# Side-chain swaps in a nanobody designed against a Streptomyces tetratricopeptide repeat protein

The target was a tetratricopeptide repeat protein from Streptomyces, possibly a single domain of it.

Target sequence: MPLAERALRIDEAAYGPDDPYVSFDLVALATVHADLGDYATAVPLIARALRIREAHYPPDHLYIGYALLFKAQALHALNDPSAGEPARRGADILHRQLGRTHPKTEDAFALADRLRG

Starting nanobody, numbered sequentially along the chain: QVQLQESGGGLVQAGGSLRLSCAVSGSLDDNYLLGWYRQAPGKQREFVASIYGQTNTNYRDSVKGRFTISRDNAKNTVYLQMNSLKPEDTAVYYCNAIRESWMPDSGPDIYWGQGTQVTVSS

The two are predicted to dock like this:
């Protein structure tokens, strides 16, 4: 936890708060919170990472898909019914980037199917 | 494991050109975001360019139009073509590779090369 927070602060100062490199620090910090079951803290960190990536990458970039799926999983853990949309969008991105039969794509569609409704 | 080795640095006159190469150990796959950063003495490391896939590129504003990042997956290599070089481009240039997975079981994997010196004289 403290190392991930320190890395984020250092990189924000070095690169600016909206640099693509900062989005990786945000995901790393969100991962630590999610591992501790703190999905309420993880969601805003993932959402910020997603905004940074959407500003710098095309909309079908694999790391946008990864952030969407992480966000969906975190929202689902909070019983938030809005989880379905990011899951579907993320799964569609993985399908385009990795192909239909890729294990990550299959896992993403399984998640999206569970979160439909 | 990924290892990165930069080459192609050197001394060049202002207005000149250099092409940096970054040899990647192992296969480059679609999951890697590849890039170049630079660090001048006494300064923080700064973003220069990145590439995802064959054509999805991003550049620091101060190098746009002068620098071009590209990749050759058959040669397992990333390139930075640097044209119209200025003394303020003088730095150690680092190649970098980032890989992330979507399950929240680990953070992103980040790999750095050892760097190659670029010196632009006036």
């Amino acid at each position: 936890m403290p190392l991930a927070e320190r890395a984020l602060r250092i990189d924000e100062a070095a690169y600016g708060p909206d640099d693509p490199y900062v989005s990786f620090d945000l995901v790393a910090l969100a991962t630590v919170h999610a591992d501790l079951g703190d999905y309420a803290t993880a969601v805003p960190l993932i959402a910020r990472a997603l905004r940074i990536r959407e500003a710098h990458y095309p909309p079908d970039h694999l790391y946008i898909g990864y952030a969407l799926l992480f966000k969906a999983q975190a929202l689902h853990a909070l019983n938030d019914p809005s989880a379905g949309e990011p899951a579907r969008r993320g799964a569609d991105i993985l399908h385009r980037q990795l192909g239909r039969t890729h294990p990550k794509t299959e896992d993403a569609f399984a998640l999206a199917d569970r979160l439909r409704g | 494991q990924v290892q990165l080795q930069e080459s192609g640095g050197g001394l060049v006159q202002a207005g000149g050109s250099l092409r940096l190469s970054c040899a990647v150990s192992g296969s480059l796959d679609d999951n890697y975001l590849l890039g170049w950063y630079r660090q001048a003495p006494g300064k923080q490391r700064e973003f220069v360019a990145s590439i995802y896939g064959q054509t999805n590129t991003n550049y620091r504003d101060s190098v746009k139009g002068r620098f071009t990042i590209s990749r050759d997956n058959a040669k397992n290599t990333v390139y930075l073509q640097m044209n119209s070089l200025k003394p303020e481009d003088t730095a150690v240039y680092y190649c970098n590779a980032i890989r992330e997975s979507w399950m929240p079981d680990s953070g992103p994997d980040i790999y750095w090369g050892q760097g190659t010196q670029v010196t632009v004289s006036s």

All structures and binding effects described here were predicted by computation, and none was measured.

1. The first candidate combined p.Asn31Tyr in CDR1 with p.Glu100Ala and p.Ile110Met in CDR3. Binder Glu100 had lain against target Val27 and Tyr66 and formed a salt bridge with Arg53, while binder Asn31 and Ile110 had only grazed target Lys104 and Tyr21, respectively. The combination was computed to be strongly unfavorable relative to the starting design. No reliable binding arrangement emerged. Alanine cannot form the salt bridge, a plausible cause, although the other swaps may have contributed.

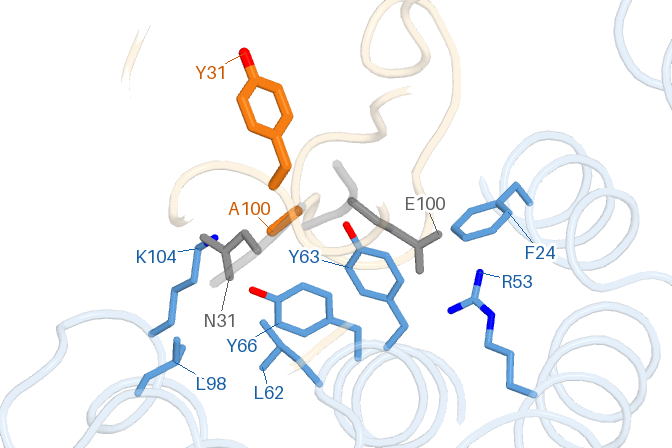
Binder swaps p.Glu100Ala and p.Asn31Tyr with target Arg53, Tyr66 and Lys104, with old side chains in gray, new ones in orange and target residues in blue. Here and below, any dashes link polar atoms that lie close in one sampled model; the text follows the consensus of the predictions, so the two can differ.

2. The swap p.Tyr52Trp enlarged a CDR2 residue that had rested on target Leu62. Its computed effect was neutral, and the starting design was retained. The tryptophan reached target His61, Leu62, Gln97 and Leu98, and the binder framework gained hydrogen bonds elsewhere. There was evidently room for a larger ring, but the contacts did not explain why it brought no benefit.

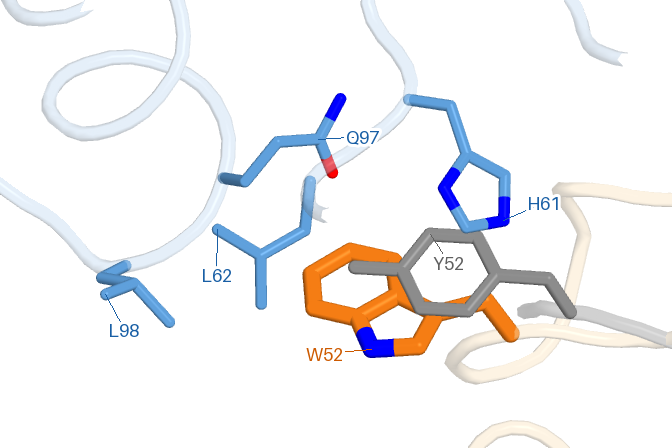
Binder swap p.Tyr52Trp with target His61, Leu62, Gln97 and Leu98.

3. Next, p.Asp30Phe in CDR1 accompanied p.Glu100Gln and p.Ser101Pro in CDR3. Of the original residues, only Glu100 had steadily engaged the target, at Val27, Arg53 and Tyr66. This candidate was computed to be highly unfavorable and could not be placed on the target with confidence. Glutamine keeps the approximate shape of glutamate without its charge, and proline restricts the backbone, so either might have disturbed CDR3.

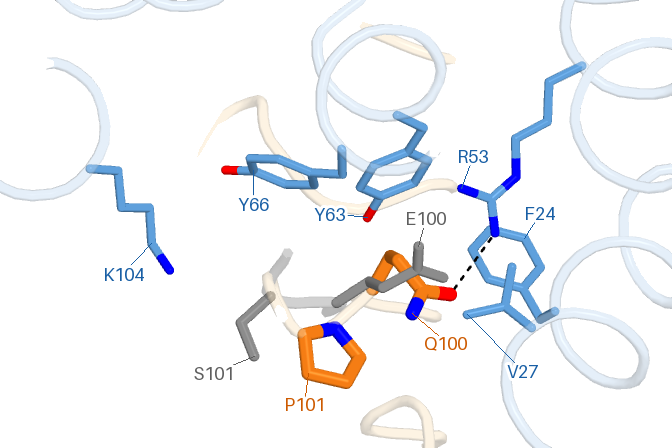
Binder swaps p.Glu100Gln and p.Ser101Pro with target Val27, Arg53 and Tyr66.

4. The swaps p.Tyr52Val, p.Ile98Lys and p.Glu100His altered the CDR2 contact with target Leu62, the CDR3 contact with target Phe24 and the salt bridge to target Arg53. Together they were computed to be very unfavorable, and the model settled on no dependable complex. Shrinking a ring, putting charge on a nonpolar patch and removing the acid could each have been costly.

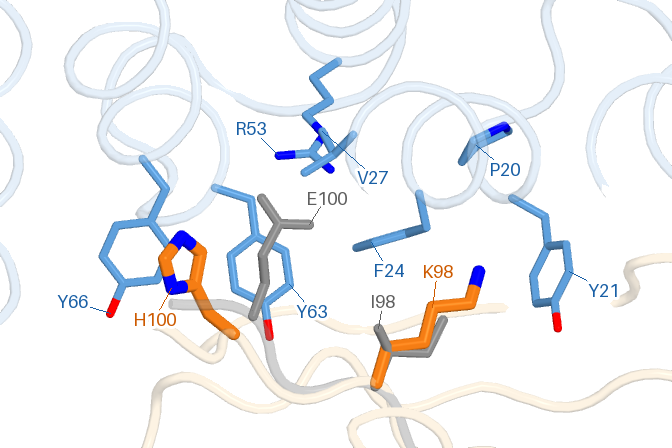
Binder swaps p.Glu100His and p.Ile98Lys with target Phe24, Arg53 and Tyr66.

5. Within CDR3, p.Arg99Leu and p.Ser101Gly replaced residues without steady target contacts, while p.Trp102Phe replaced one nestled among target Tyr66, Leu69, Lys104, Asp107 and Leu111. The result was computed to be unfavorable, leaving the starting design in place. The candidate's position on the target was uncertain. Phenylalanine may have underfilled this site between helices, but that swap was never tested alone.

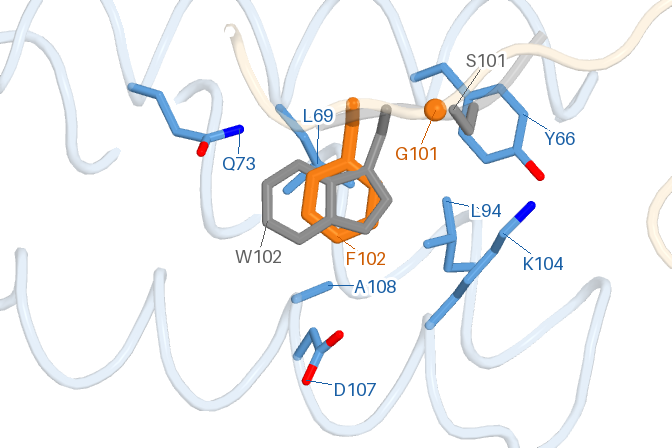
Binder swaps p.Trp102Phe and p.Ser101Gly with target Tyr66, Leu69, Lys104 and Asp107.

6. Another candidate joined p.Asn31Asp and p.Tyr32Trp in CDR1 to p.Ser101Gly in CDR3. Asn31 had brushed target Lys104, and the other two residues had made no lasting contact. This set was computed to be favorable and became the best design so far. Binder Asp31 formed a salt bridge with target Lys104, Gly101 lightly touched target Tyr66, and Trp32 remained unengaged. Framework Arg45 also paired with target Asp19, while binder Trp102 lost target Leu111. The charge pair at Asp31 was an appealing explanation, though the swaps shared the credit.

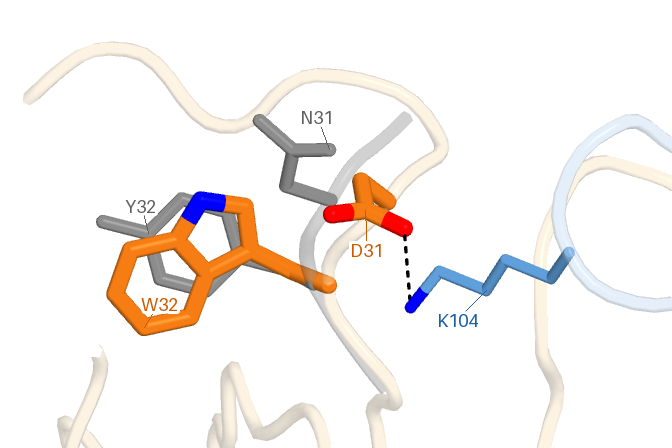
Binder swaps p.Asn31Asp and p.Tyr32Trp with target Lys104.

7. On that design, p.Asp31Leu replaced the CDR1 acid paired with target Lys104. The swap was computed to be unfavorable and was dropped. Leu31 made a backbone hydrogen bond to target Tyr63, and the nanobody shifted, with its Leu33 leaving target His61 and Leu62 for Phe24. This suggested that the salt bridge had helped hold CDR1 in position.

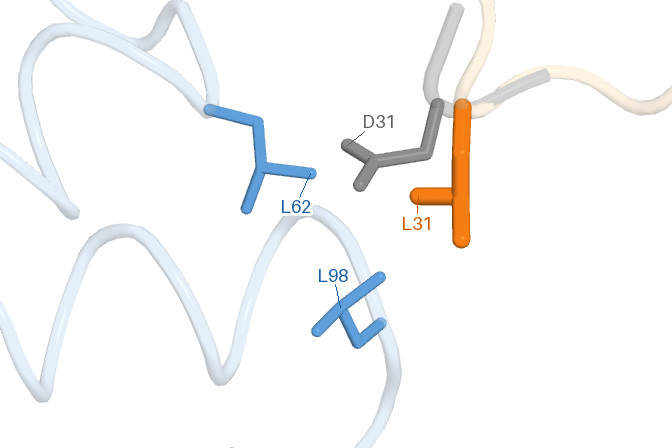
Binder swap p.Asp31Leu with target Leu62 and Leu98.

8. The swap p.Asp105Glu lengthened a CDR3 acid that had skimmed target Thr31 and Asp35. It was computed to be strongly favorable and was carried forward. Glutamate touched the same residues just as lightly, while framework Gln44 gained a hydrogen bond to the backbone of target Asp18 and contact with His56. The local contacts did not account for so large an effect.

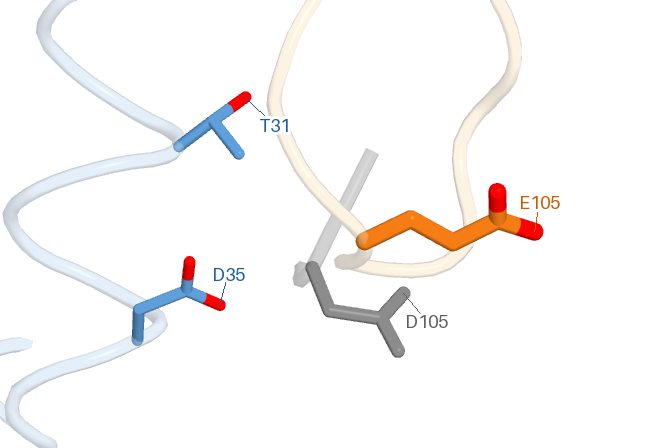
Binder swap p.Asp105Glu with target Thr31 and Asp35.

9. With p.Glu100Ser, a small polar residue replaced the CDR3 glutamate that had engaged target Val27, Arg53 and Tyr66. Against the best design so far, this was computed to be highly unfavorable. Serine kept the Tyr66 contact but lost Val27 and the salt bridge. Made alone, the swap implied that this position needed reach, negative charge or both, consistent with the earlier candidates lacking Glu100.

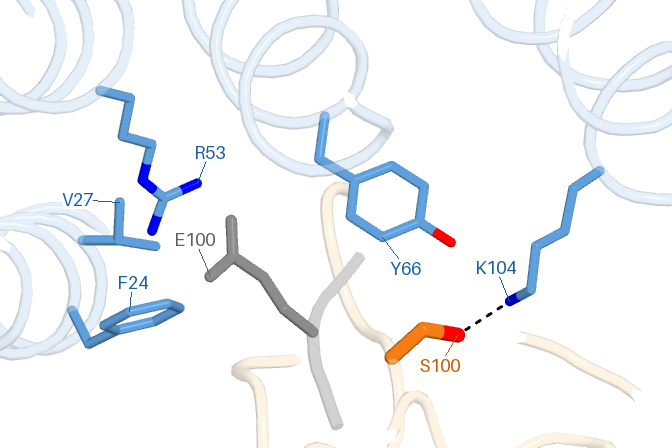
Binder swap p.Glu100Ser with target Val27, Arg53 and Tyr66.

10. The CDR2 swaps p.Tyr52Ile and p.Asn56Asp were combined with p.Glu100Met in CDR3. Binder Tyr52 had contacted target Leu62, Leu98, His102 and Lys104, Asn56 had hydrogen-bonded to target Gln97, and Glu100 had paired with target Arg53. The computed outcome was strongly unfavorable, with no trustworthy placement of the binder. Methionine offers length without charge, which hinted that length was insufficient, although the CDR2 swaps clouded that inference.

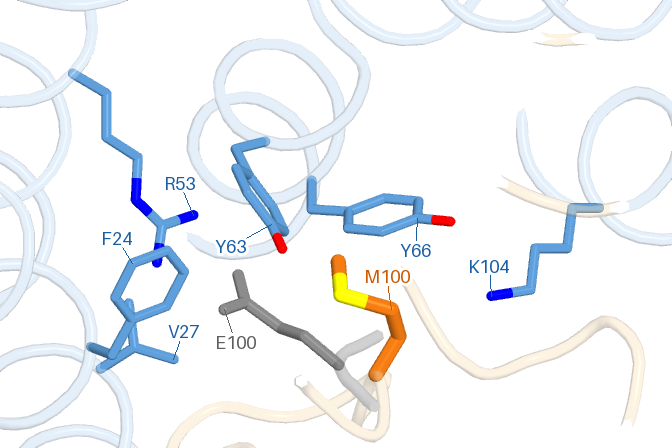
Binder swap p.Glu100Met with target Val27, Arg53 and Tyr66.

11. In CDR3, p.Ile98Val trimmed a side chain lying against target Phe24 and Tyr63. This was computed to be favorable, and valine entered the best design so far. It preserved both aromatic contacts, although binder Ile110 lost target Tyr21. The smaller branched residue may have fitted more comfortably, but the contacts themselves showed no clear reason.

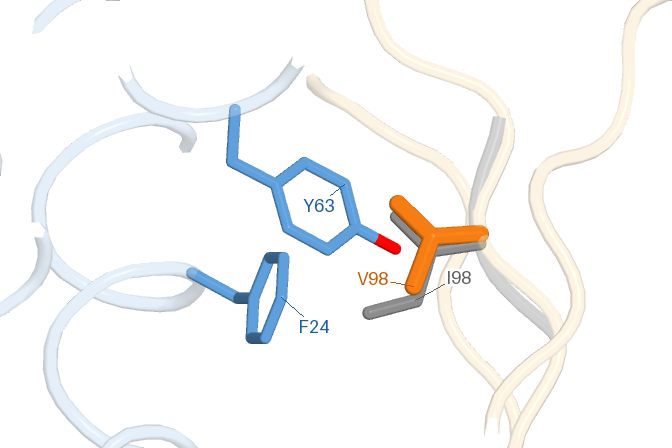
Binder swap p.Ile98Val with target Phe24 and Tyr63.

12. One candidate spanned all the CDRs, with p.Leu28Val, p.Asn56Ile and p.Pro108Val. Leu28 had no steady partner, Asn56 had hydrogen-bonded to target Gln97, and Pro108 had rested on target Val27 and Ala28. The swaps were computed to be favorable and were all kept. Ile56 lay against target Gln97 and Leu98, Val108 only grazed target Val27, Ala28 and Thr31, and Val28 stayed unengaged. Binder Trp112 gained target Phe24, while Arg45 lost its salt bridge to target Asp19. Nonpolar contact at position 56 may have outweighed the lost hydrogen bonds, but its contribution was not isolated.

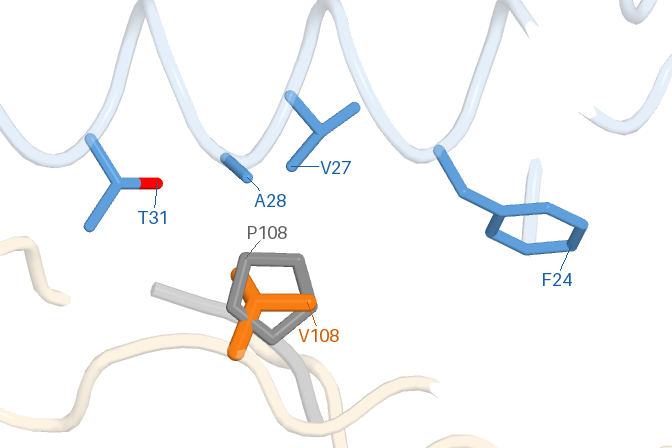
Binder swap p.Pro108Val with target Phe24, Val27, Ala28 and Thr31.

13. The swap p.Asn58Phe placed a ring where a CDR2 asparagine had leaned on target His61. It was computed to be neutral and was not adopted. Phenylalanine extended the contact to target Leu62 and Gln97, so a broader footprint here apparently added little.

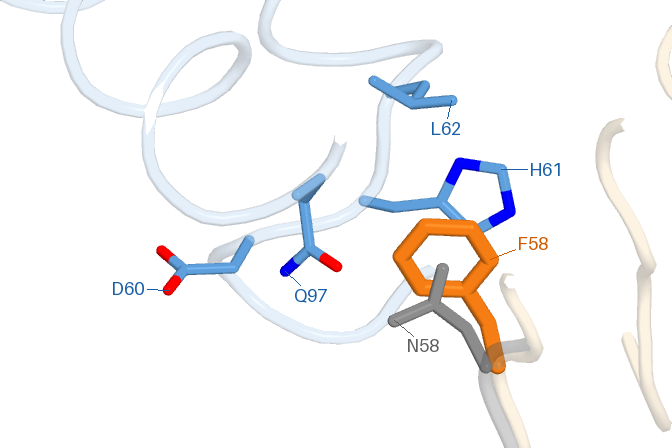
Binder swap p.Asn58Phe with target His61, Leu62 and Gln97.

14. The swap p.Glu100Ser was repeated on the current design, where the glutamate made a backbone hydrogen bond to target Lys104 besides engaging Val27, Arg53 and Tyr66. Here it was computed to be unfavorable, and Glu100 stayed. Serine only brushed target Tyr66 and Lys104, and binder Trp102 lost its backbone hydrogen bond to target Gln73. Framework Arg45 regained target Asp19, but this seemingly could not replace the anchor in CDR3.

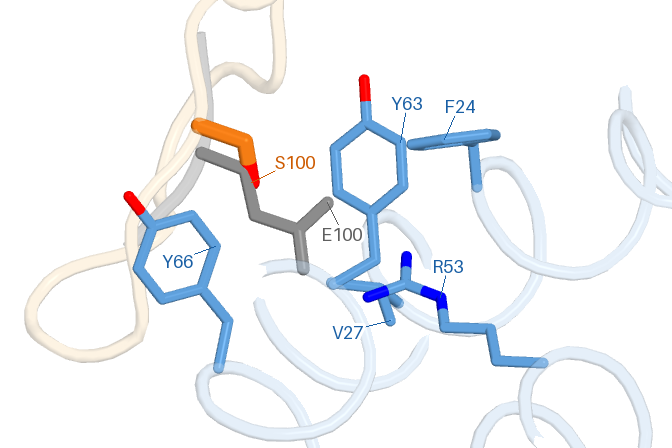
Binder swap p.Glu100Ser with target Phe24, Val27, Arg53 and Tyr66.

15. An acid was introduced by p.Met103Glu, at a CDR3 position in slight contact with target Gln73. The computed effect was negligible, and methionine was retained. Glutamate touched Gln73 just as faintly, although binder Glu100 lost its backbone bond to target Lys104. Position 103 was probably peripheral enough to tolerate either chemistry.

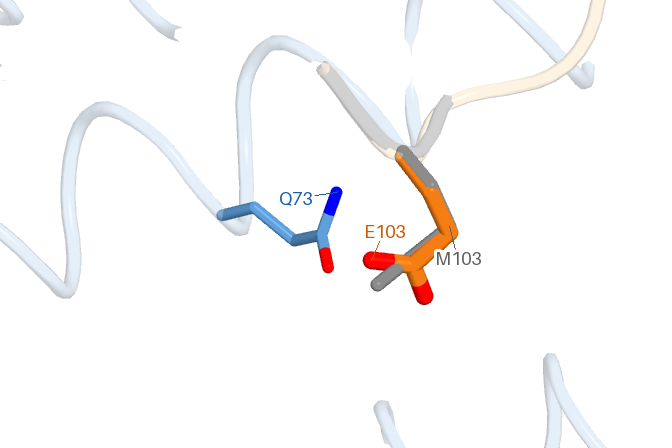
Binder swap p.Met103Glu with target Gln73.

16. In CDR2, p.Ser50Asn replaced a serine hydrogen-bonded to His61 in a target loop. This modest enlargement was computed to be very unfavorable. Asparagine found no steady partner, binder Leu33 lost target His61 and Leu62, and binder Asn58 also parted from His61. The larger amide probably could not reproduce the hydroxyl's geometry and unsettled the surrounding contacts.

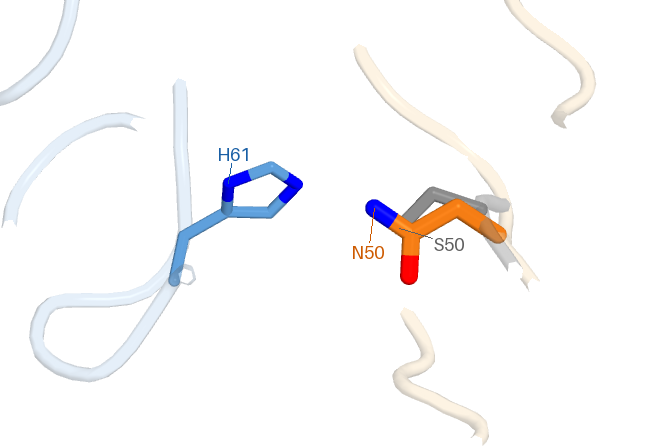
Binder swap p.Ser50Asn with target His61.

17. With p.Asn58Ser, the CDR2 residue resting on target His61 was shortened. The swap was computed to make no appreciable difference, and asparagine remained. Serine retained only a faint contact with His61. Together with the phenylalanine result, this suggested that size mattered little at position 58.

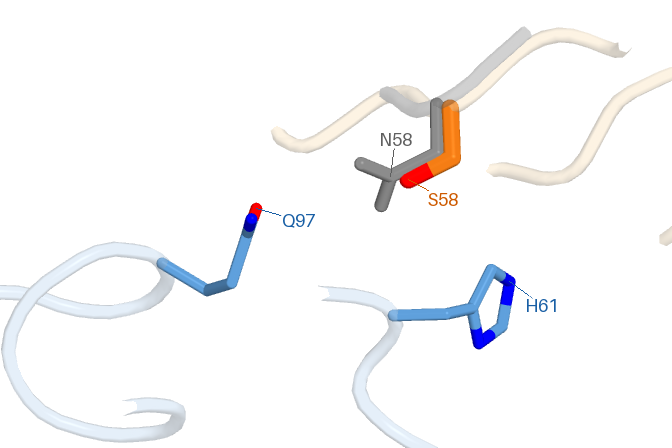
Binder swap p.Asn58Ser with target His61 and Gln97.

18. In CDR3, the reversions p.Val98Ile and p.Gly101Ser were combined with p.Glu105Tyr. Val98 had contacted target Phe24 and Tyr63, Gly101 had grazed target Tyr66, and Glu105 had sat near the like charge of target Asp35. The candidate was computed to be unfavorable and was set aside. Tyr105 spread over target Ala34, Tyr39, Phe70 and Gln73, Ile98 kept the aromatic contacts, and Ser101 had no steady partner. Binder Tyr52 lost target His102, and Pro104 lost target Ala34. Undoing the beneficial valine swap may have contributed, so the effect of tyrosine itself remained unresolved.

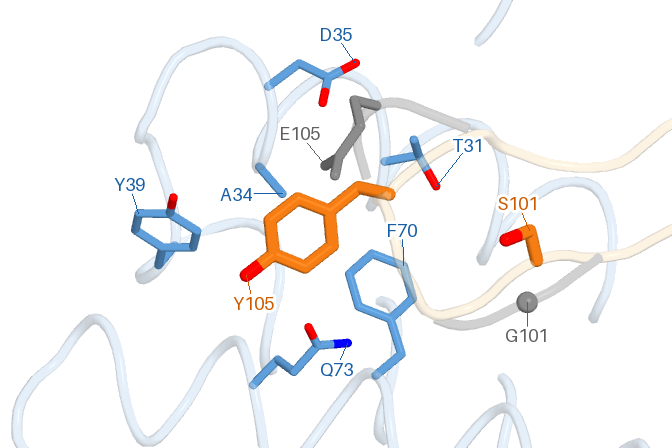
Binder swaps p.Glu105Tyr and p.Gly101Ser with target Ala34, Asp35, Tyr39, Phe70 and Gln73.

The best design overall was candidate 12, carrying p.Leu28Val, p.Asn31Asp, p.Tyr32Trp, p.Asn56Ile, p.Ile98Val, p.Ser101Gly, p.Asp105Glu and p.Pro108Val. It was computed to be far more favorable than the starting nanobody, and its interface was predicted with confidence.

Final sequence: QVQLQESGGGLVQAGGSLRLSCAVSGSVDDDWLLGWYRQAPGKQREFVASIYGQTITNYRDSVKGRFTISRDNAKNTVYLQMNSLKPEDTAVYYCNAVREGWMPESGVDIYWGQGTQVTVSS

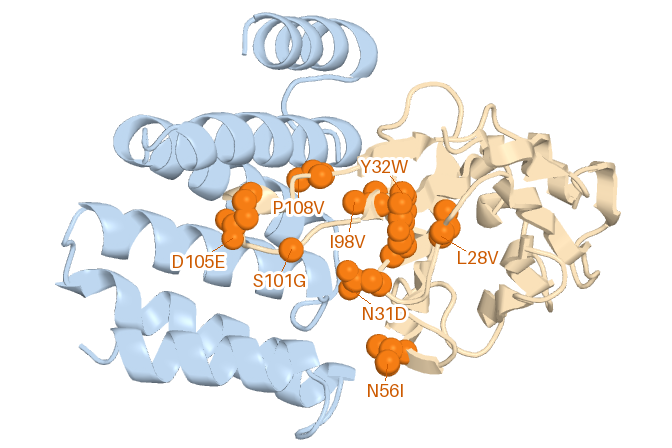
The whole final complex, with the target in pale blue, the binder in pale orange and side chains differing from the start as orange spheres.

Against this target, the predictions favored a few well-placed polar anchors: binder Glu100 opposite target Arg53, Asp31 opposite target Lys104, and the small hydroxyl of Ser50 at target His61. Around these, they favored a compact nonpolar Val98 against target Phe24 and Tyr63. Glutamate was preferred to aspartate at binder position 105, for unclear reasons and despite nearby target Asp35.

The favored model also placed the large ring of binder Trp102 among target Tyr66, Leu69, Phe70 and Leu94, and binder Leu33, Tyr52 and Ile56 across the patch around target Leu62 and Leu98, although the need for each was not established separately. Framework Tyr37, Gln44 and Phe47 met the target's His56 to Pro58 stretch, and framework Trp112 covered target Tyr21 and Phe24. Binder positions 58 and 103 tolerated the swaps tried. The predictions argued against removing the acids at binder positions 31 and 100 or enlarging Ser50, and gave no reward for extra aromatic bulk at positions 52 and 58.